Q: The site on this target, a DinB family protein from Phycisphaerae, is a mostly helical surface where greasy side chains lie among acidic, basic and small polar ones. How can a nanobody cover the greasy parts without leaving a polar group stranded?

Target: MVDLTTVRTLLVHNDWANGELLRCAAPLPAAPLDRPIDMGVGSLRRTLLHIYNGEHVWLQRWRRQSETPWPSEDELVAMADLSSRFTRQYQERDAFLATLTPADVARAQVYRDSKGGLFTATLGDMLLQALHHSAHHRAQAVNMLRQVGAEAPELDYMVRVRRPVAT

Starting nanobody: QVQLVETGGGLVQAGGSLRLSCAASGNISSILTMGWFRQAPGKQRELVAAITYFGVTFYADSVKGRFTISRDNTKGSVYLQMNSLKPEDTAVYYCAAGRILTLLTGYDYWGRGTQVTVSS

Modelled complex:
């Protein structure tokens, strides 16, 4: 059974991790952002936009608005503009989550994928999918940051939540 | 571990201006969002203005057009230019900071506040 308290805890980490990637990408000029890398969707800029697009599309699917097409990742989005999209989407996502009960999370619902196929899954599994999808692509983004010689953040869960013991 | 210190509060006549400053110390590279909250006596604390590392801003409707938020990411400083002040703006103003690119929530660090008093 997927638990909303746990999902919310994971989303706090998710949003922090996305923010760290954007902070590290922010000083980069176009050349390293768009450098072709044979991994995932092919460049750092495309990967960061892909993380946003995945979170956007899955939010619409959670809301039973699954006719939303997967947006192109060919857009040369500015990091400031991408950050604005994330900021607005977090508000939208959190407002939606505030309406949910445990019964809602356990309920099966239908969504249409980007190829037009119809599928059924619990809302709980669809919440987990968005988290998993972003974590997968964040690992690729960290690797791409290293390959272009940029600062790469530490995205371990414990990095956000642990506190040093005073000595 | 971030510490926030506000300065620039005080007494001003209605129609006047003040500029609040907030200096962060400690791990300032972790701060992605900074904001100003205010609390008048007997009222709940409210968000006045916020700004992300990337310059995305929020303003409460009551201050829109009169207040301007800005930040210096290198210094970890945030500023609130308050123009056309009204007696209704009288409150303790708190600097706040968070590690997430949200404007309305996610504030982990708080200053002790600075008093702004606008006389009629």
């Amino acid at each position: 059974m997927v638990d909303l308290t746990t999902v919310r805890t994971l989303l706090v980490h998710n949003d922090w991790a996305n923010g760290e990637l954007l902070r590290c990408a922010a000083p980069l000029p176009a050349a390293p952002l768009d450098r072709p890398i044979d991994m995932g969707v092919g460049s750092l800029r495309r990967t960061l936009l892909h993380i946003y697009n995945g979170e956007h599309v899955w939010l619409q699917r959670w809301r039973r608005q699954s006719e939303t097409p997967w947006p192109s990742e060919d857009e040369l989005v500015a990091m400031a503009d991408l950050s604005s999209r994330f900021t607005r989407q977090y508000q939208e996502r959190d407002a939606f989550l505030a309406t949910l009960t445990p019964a809602d999370v356990a309920r099966a619902q239908v969504y249409r994928d980007s190829k037009g196929g119809l599928f059924t899954a619990t809302l709980g599994d669809m919440l987990l999918q968005a988290l998993h999808h972003s974590a997968h692509h964040r690992a690729q983004a960290v690797n791409m940051l290293r390959q272009v010689g940029a600062e790469a953040p530490e995205l371990d869960y414990m990095v956000r939540v642990r506190r040093p013991v005073a000595t | 571990q971030v510490q926030l210190v506000e300065t620039g509060g005080g007494l001003v006549q209605a129609g006047g201006s003040l500029r609040l400053s907030c200096a962060a110390s400690g791990n300032i590279s972790s701060i992605l969002t900074m904001g100003w909250f205010r609390q008048a006596p007997g009222k709940q604390r409210e968000l006045v203005a916020a700004i992300t590392y990337f310059g995305v801003t929020f303003y409460a409707d009551s201050v829109k057009g009169r207040f301007t938020i800005s930040r210096d990411n290198t210094k970890g400083s945030v500023y609130l230019q308050m123009n056309s002040l009204k007696p209704e703006d009288t409150a303790v103003y708190y600097c706040a900071a968070g590690r997430i690119l949200t404007l309305l929530t996610g504030y982990d660090y708080w200053g002790r506040g600075t008093q702004v008093t606008v006389s009629s």

A: That has to be worked out position by position. All the structures and binding outcomes here come from a prediction model, not from measurement. Numbering runs sequentially along each chain, without an antibody scheme. The binder starts with its CDR1 and CDR2 loops near the target's Arg23, and CDR3 reaching across Asp15, Thr87 and Tyr90. Each trial mutates the best design so far.

Q: Good or bad for binding: Phe54 to Tyr, in CDR2?

A: Very bad, by prediction. The binder's Phe54 rests against the target's Leu22, Ala26, Ala80 and Ser83, and with Tyr the model finds no convincing complex. This mostly nonpolar patch may have neither room nor a partner for the added hydroxyl. Phe stays.

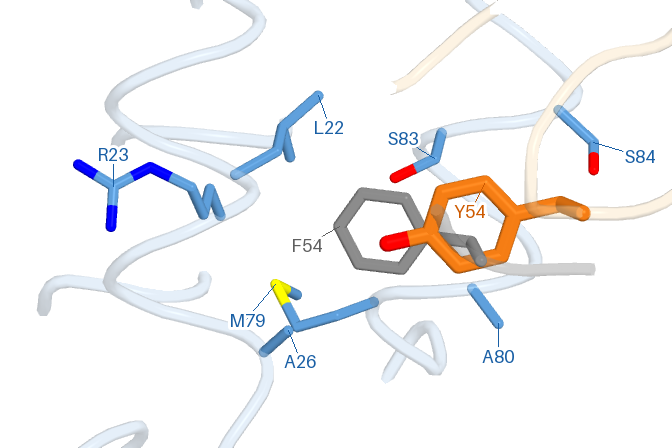
Phe54 to Tyr near the target's Leu22, Ala26, Ala80 and Ser83, with the old side chain gray, the new one orange and target residues blue. Throughout, dashed lines are the polar contacts of just the one model drawn; only those that persist from model to model count as bonds in the text.

Q: Is Leu101 to Asn, in CDR3, harmful or helpful to the complex?

A: Predicted to be very harmful. Leu101 lies against the target's Gly19, and its backbone hydrogen-bonds to Thr87. The Asn variant has no dependable placement. Glycine leaves a bare spot on a helix, which leucine probably covers better than a polar amide can. Leu stays.

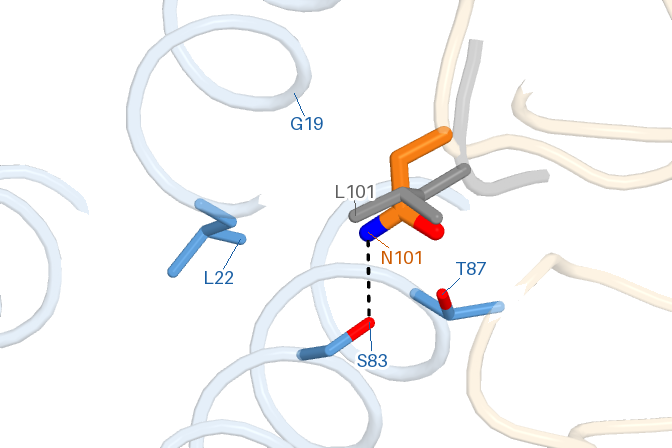
Leu101 to Asn, with the target's Gly19, Leu22, Ser83 and Thr87.

Q: Tell me plainly whether Gly106 to Asn, also in CDR3, helps or harms binding.

A: It helps in the prediction, and this becomes the best design so far. Gly106 has no lasting contact with the target. Asn just grazes the target's Val12, and the binder's Ile100 now meets Val12 too. The direct contact is slight, so the gain may come from replacing a flexible glycine and steadying the loop.

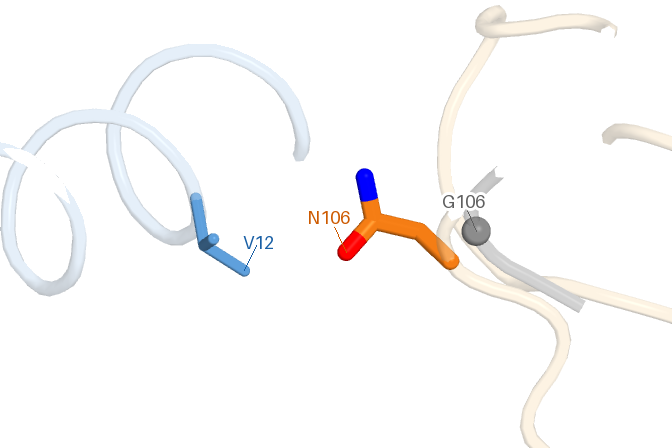
Gly106 to Asn beside the target's Val12.

Q: Does Arg99 to Glu reduce the binder's affinity?

A: No, predicted affinity seems steady. Arg99, in CDR3, hydrogen-bonds to the backbone of the target's Arg160, but sits near the positive charges of Arg160 and Arg163. Glu forms a salt bridge with Arg160 instead. Better charge pairing may simply offset the lost backbone bond. Arg is retained.

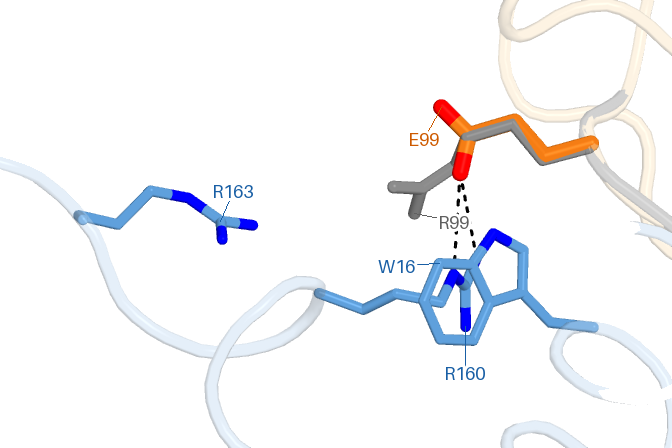
Arg99 to Glu, with the target's Trp16, Arg160 and Arg163.

Q: Good or bad for binding: Leu103 to Phe?

A: Neither, the model says. Both side chains at this CDR3 position lean on the target's Thr87, whose methyl group offers a small nonpolar surface. The ring appears to fit without adding anything useful, so Leu remains.

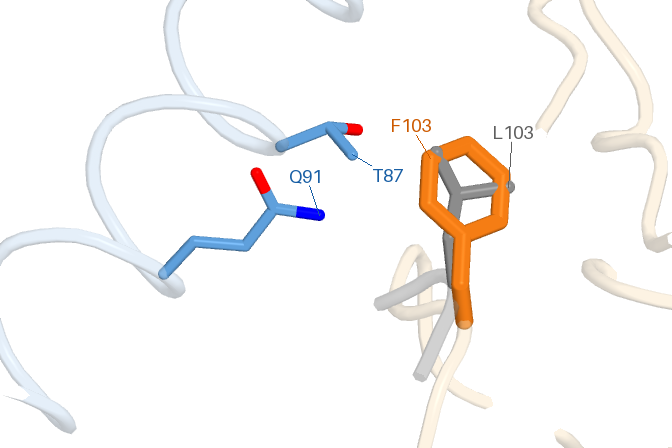
Leu103 to Phe near the target's Thr87 and Gln91.

Q: Is Asn106 to Leu harmful or helpful?

A: Neither; it is predicted to be roughly neutral. Leu settles against the target's Val12, which Asn only brushes. Since closer nonpolar contact brings no clear gain, having a side chain here may matter more than its chemistry. Asn carries forward.

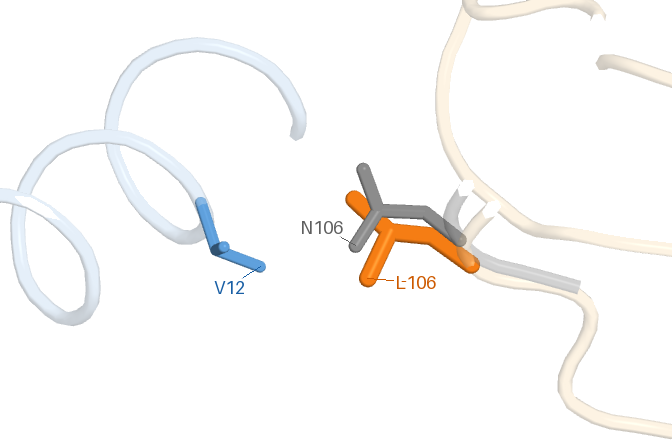
Asn106 to Leu beside the target's Val12.

Q: Tell me plainly whether Thr102 to Arg, in CDR3, helps or harms.

A: It helps predicted binding, and Arg102 joins the best design so far. Thr only rests on the target's Tyr90. Arg forms salt bridges with Asp15 and Asp94, hydrogen-bonds to the backbone of Leu11 and lies against Val12. Reaching those acidic side chains apparently outweighs the repulsion from the target's nearby Arg93.

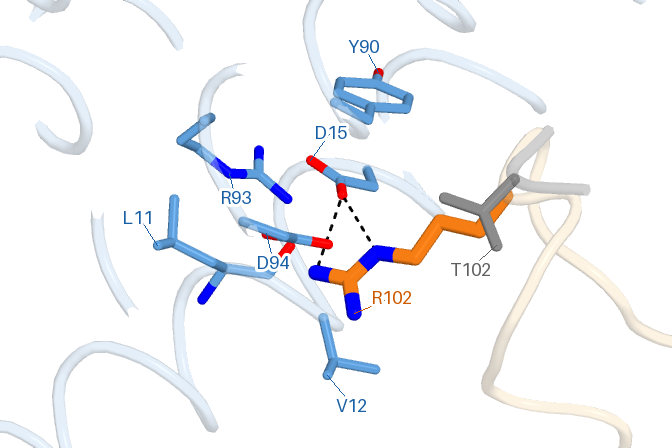
Thr102 to Arg among the target's Leu11, Val12, Asp15, Tyr90, Arg93 and Asp94.

Q: Does Arg102 to Lys reduce affinity?

A: No, computed affinity is about the same. Lys keeps the salt bridges to the target's Asp15 and Asp94 and is still close to Arg93. It gives up the Leu11 bond and the Val12 contact, lying along Asp15 and Tyr90 instead. That suggests the shared feature, a positive charge on a long arm, is what counts. Arg stays.

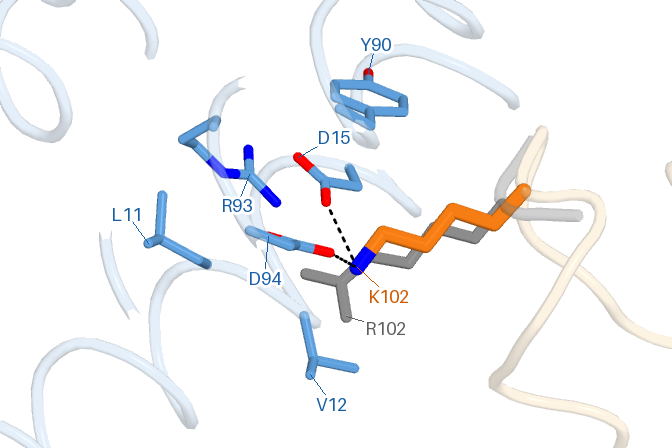
Arg102 to Lys, with the target's Asp15, Tyr90, Arg93 and Asp94.

Q: Good or bad for binding: Leu101 to Trp?

A: The prediction is very bad. Leucine's fit against the target's Gly19 and its backbone bond to Thr87 give way to a complex the model cannot place reliably. Trp is probably too bulky for the space. Taken with the Asn result, this position seems selective for both size and nonpolar character, and it keeps Leu.

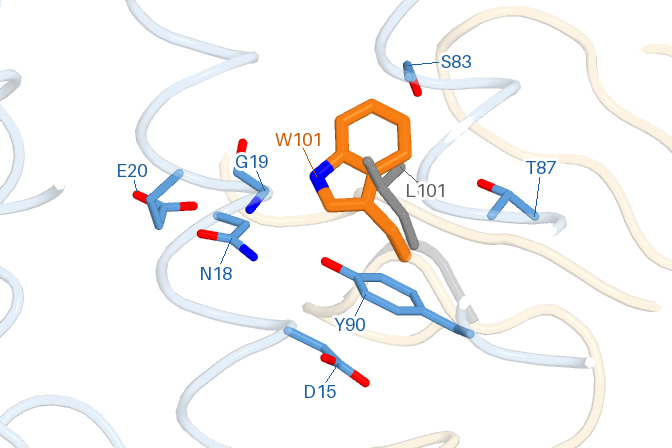
Leu101 to Trp near the target's Asp15, Gly19, Ser83 and Thr87.

Q: Is Leu103 to Thr harmful or helpful?

A: Strongly harmful in the model. Leu covers the target's Thr87, whereas the Thr variant yields no trustworthy binding arrangement. Given that Phe is tolerated, threonine may be too short or too polar to cover that surface. Leu is kept.

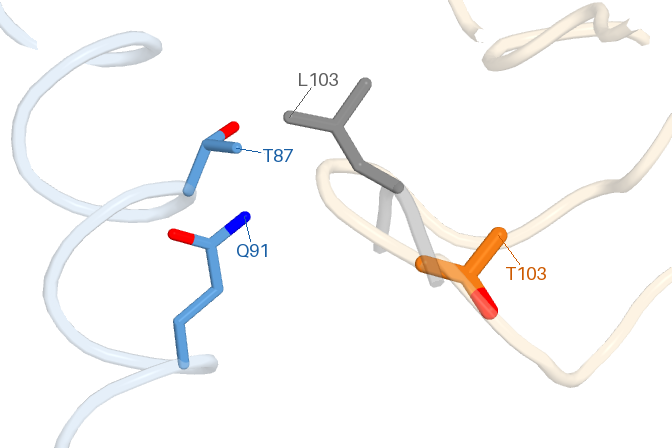
Leu103 to Thr, laid onto the earlier design's pose, with the target's Thr87 and Gln91.

Q: Tell me plainly whether Phe54 to His helps or harms.

A: It harms predicted binding. His still touches the target's Ala80 and Ser83, and adds a hydrogen bond to Ser83, but loses phenylalanine's contacts with Leu22 and Ala26. The backbone bond from the binder's Leu101 to Thr87 also disappears. The new bond seems a poor exchange, and, as with Tyr, a more polar ring fares worse. Phe remains.

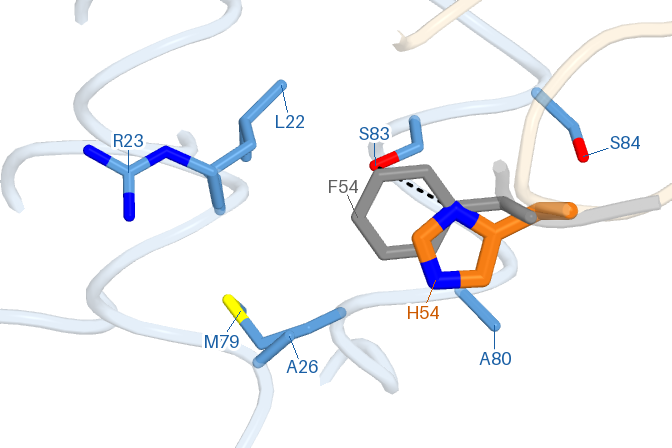
Phe54 to His, with the target's Leu22, Ala26, Ala80 and Ser83.

Q: Does Ile100 to Thr, in CDR3, reduce affinity?

A: No, predicted affinity seems to increase, making this the best design so far. Thr sits on the target's Asp15 and Trp16 just as Ile does, so its own contacts don't explain the gain. Its neighbours change, though: the binder's Leu101 trades Gly19 for Ser83, and Arg102 picks up Tyr90. Perhaps the smaller side chain lets the loop seat itself better.

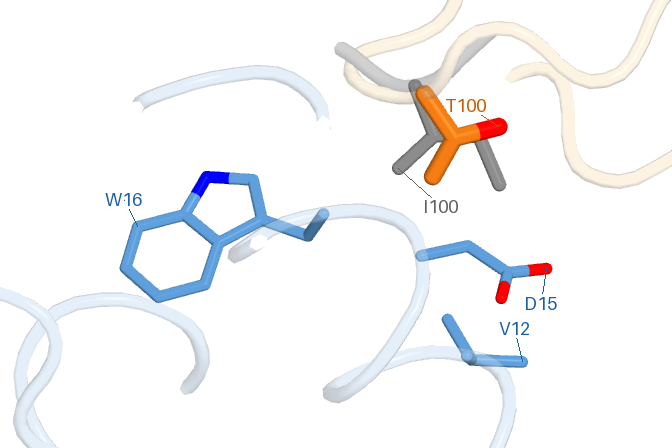
Ile100 to Thr near the target's Val12, Asp15 and Trp16.

Q: Good or bad for binding: Val56 to Thr, in CDR2?

A: Neither good nor bad, as modelled. Val touches the target's Ser84, and the similarly shaped Thr hydrogen-bonds to it. Such a bond may do little more than replace the ones both hydroxyls would make with water. Val stays.

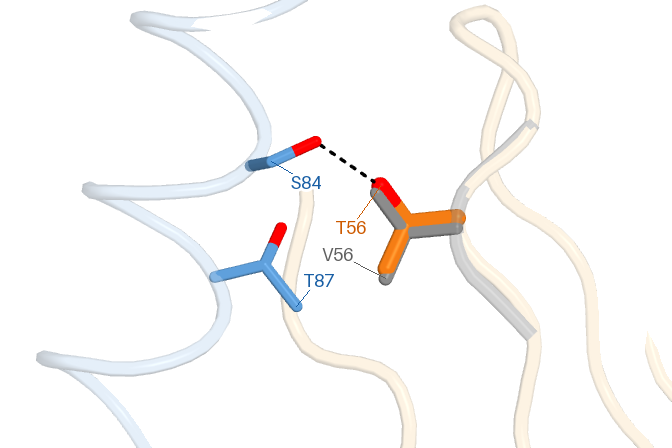
Val56 to Thr, with the target's Ser84 and Thr87.

Q: Is Arg102 to Gln harmful or helpful?

A: Harmful, according to the prediction. Gln keeps the contact with the target's Tyr90 but loses Val12, and neutral hydrogen bonds replace the salt bridges to Asp15 and Asp94. Escaping the repulsion from Arg93 does not make up for it. Lys also lacks the Val12 contact yet holds up, so the missing charge is the likely cause. Arg is retained.

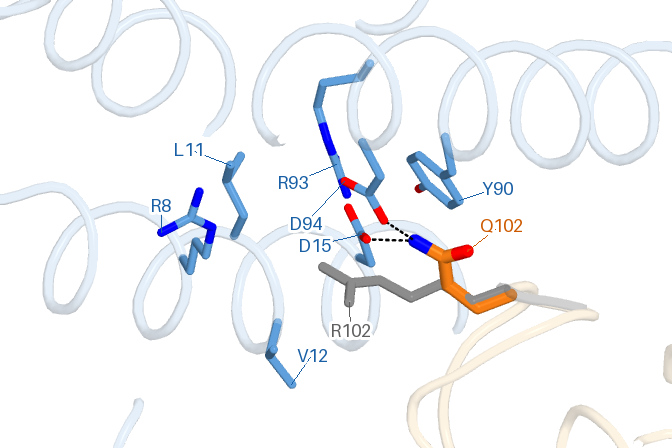
Arg102 to Gln among the target's Val12, Asp15, Tyr90, Arg93 and Asp94.

Q: Tell me plainly whether Leu103 to Gly helps or harms.

A: It is predicted to harm binding badly. Leucine's contact with the target's Thr87 goes, and Gly makes no stable contact of its own. The binder's Phe58 now meets Thr87 and Gln91, and Leu101 returns to Gly19, which suggests the binder shifts without recovering the loss. As with Thr, a sizeable nonpolar side chain seems to be missed. Leu stays.

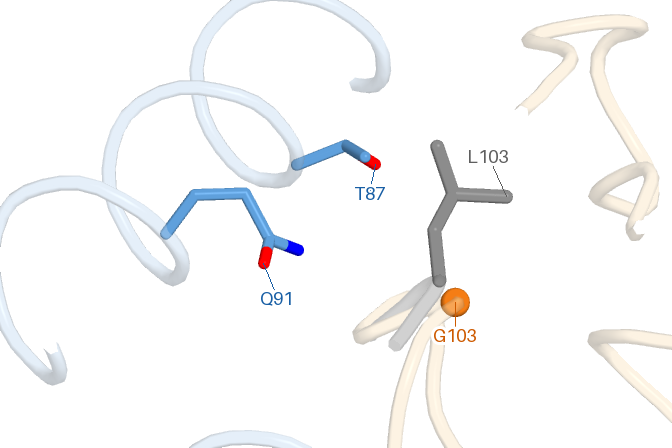
Leu103 to Gly near the target's Thr87 and Gln91.

Q: Which design comes out best overall?

A: The one combining Gly106 to Asn, Thr102 to Arg and Ile100 to Thr, all in CDR3. It is predicted to bind far better than the starting nanobody, and its interface is modelled with confidence.

Final nanobody: QVQLVETGGGLVQAGGSLRLSCAASGNISSILTMGWFRQAPGKQRELVAAITYFGVTFYADSVKGRFTISRDNTKGSVYLQMNSLKPEDTAVYYCAAGRTLRLLTNYDYWGRGTQVTVSS

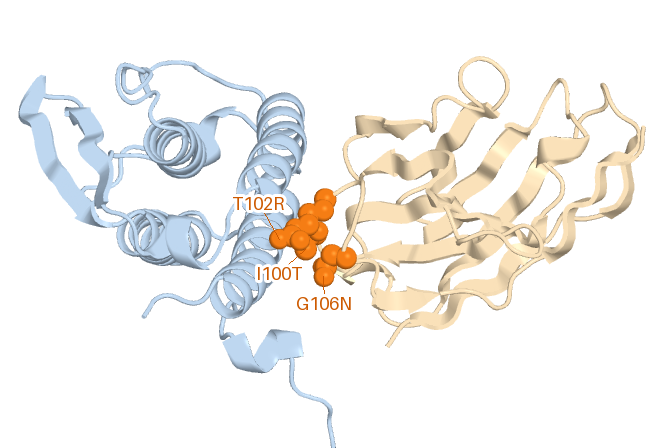
The whole final complex, with the target pale blue, the binder pale orange and the side chains that differ from the start as orange spheres.

Q: So what does this target want from a binder?

A: The predictions favor nonpolar side chains at binder positions 54, 101 and 103, with a long, positively charged one at 102. Phe54 suits the target's patch around Leu22, Ala26 and Ala80. Leu101 fits by Ser83 while its backbone bonds to Thr87, and Leu or Phe at 103 covers Thr87. Arg or Lys at 102 pairs with the target's Asp15 and Asp94.

They also favor Thr over Ile at 100, against Asp15 and Trp16, and Asn or Leu over Gly at 106, beside Val12. Positions 56 and 99 look more forgiving, since a new hydrogen bond or salt bridge there changes little.

What the predictions warn against is a more polar ring at 54, a small polar or very bulky residue at 101, a short side chain or none at 103, and giving up the positive charge at 102.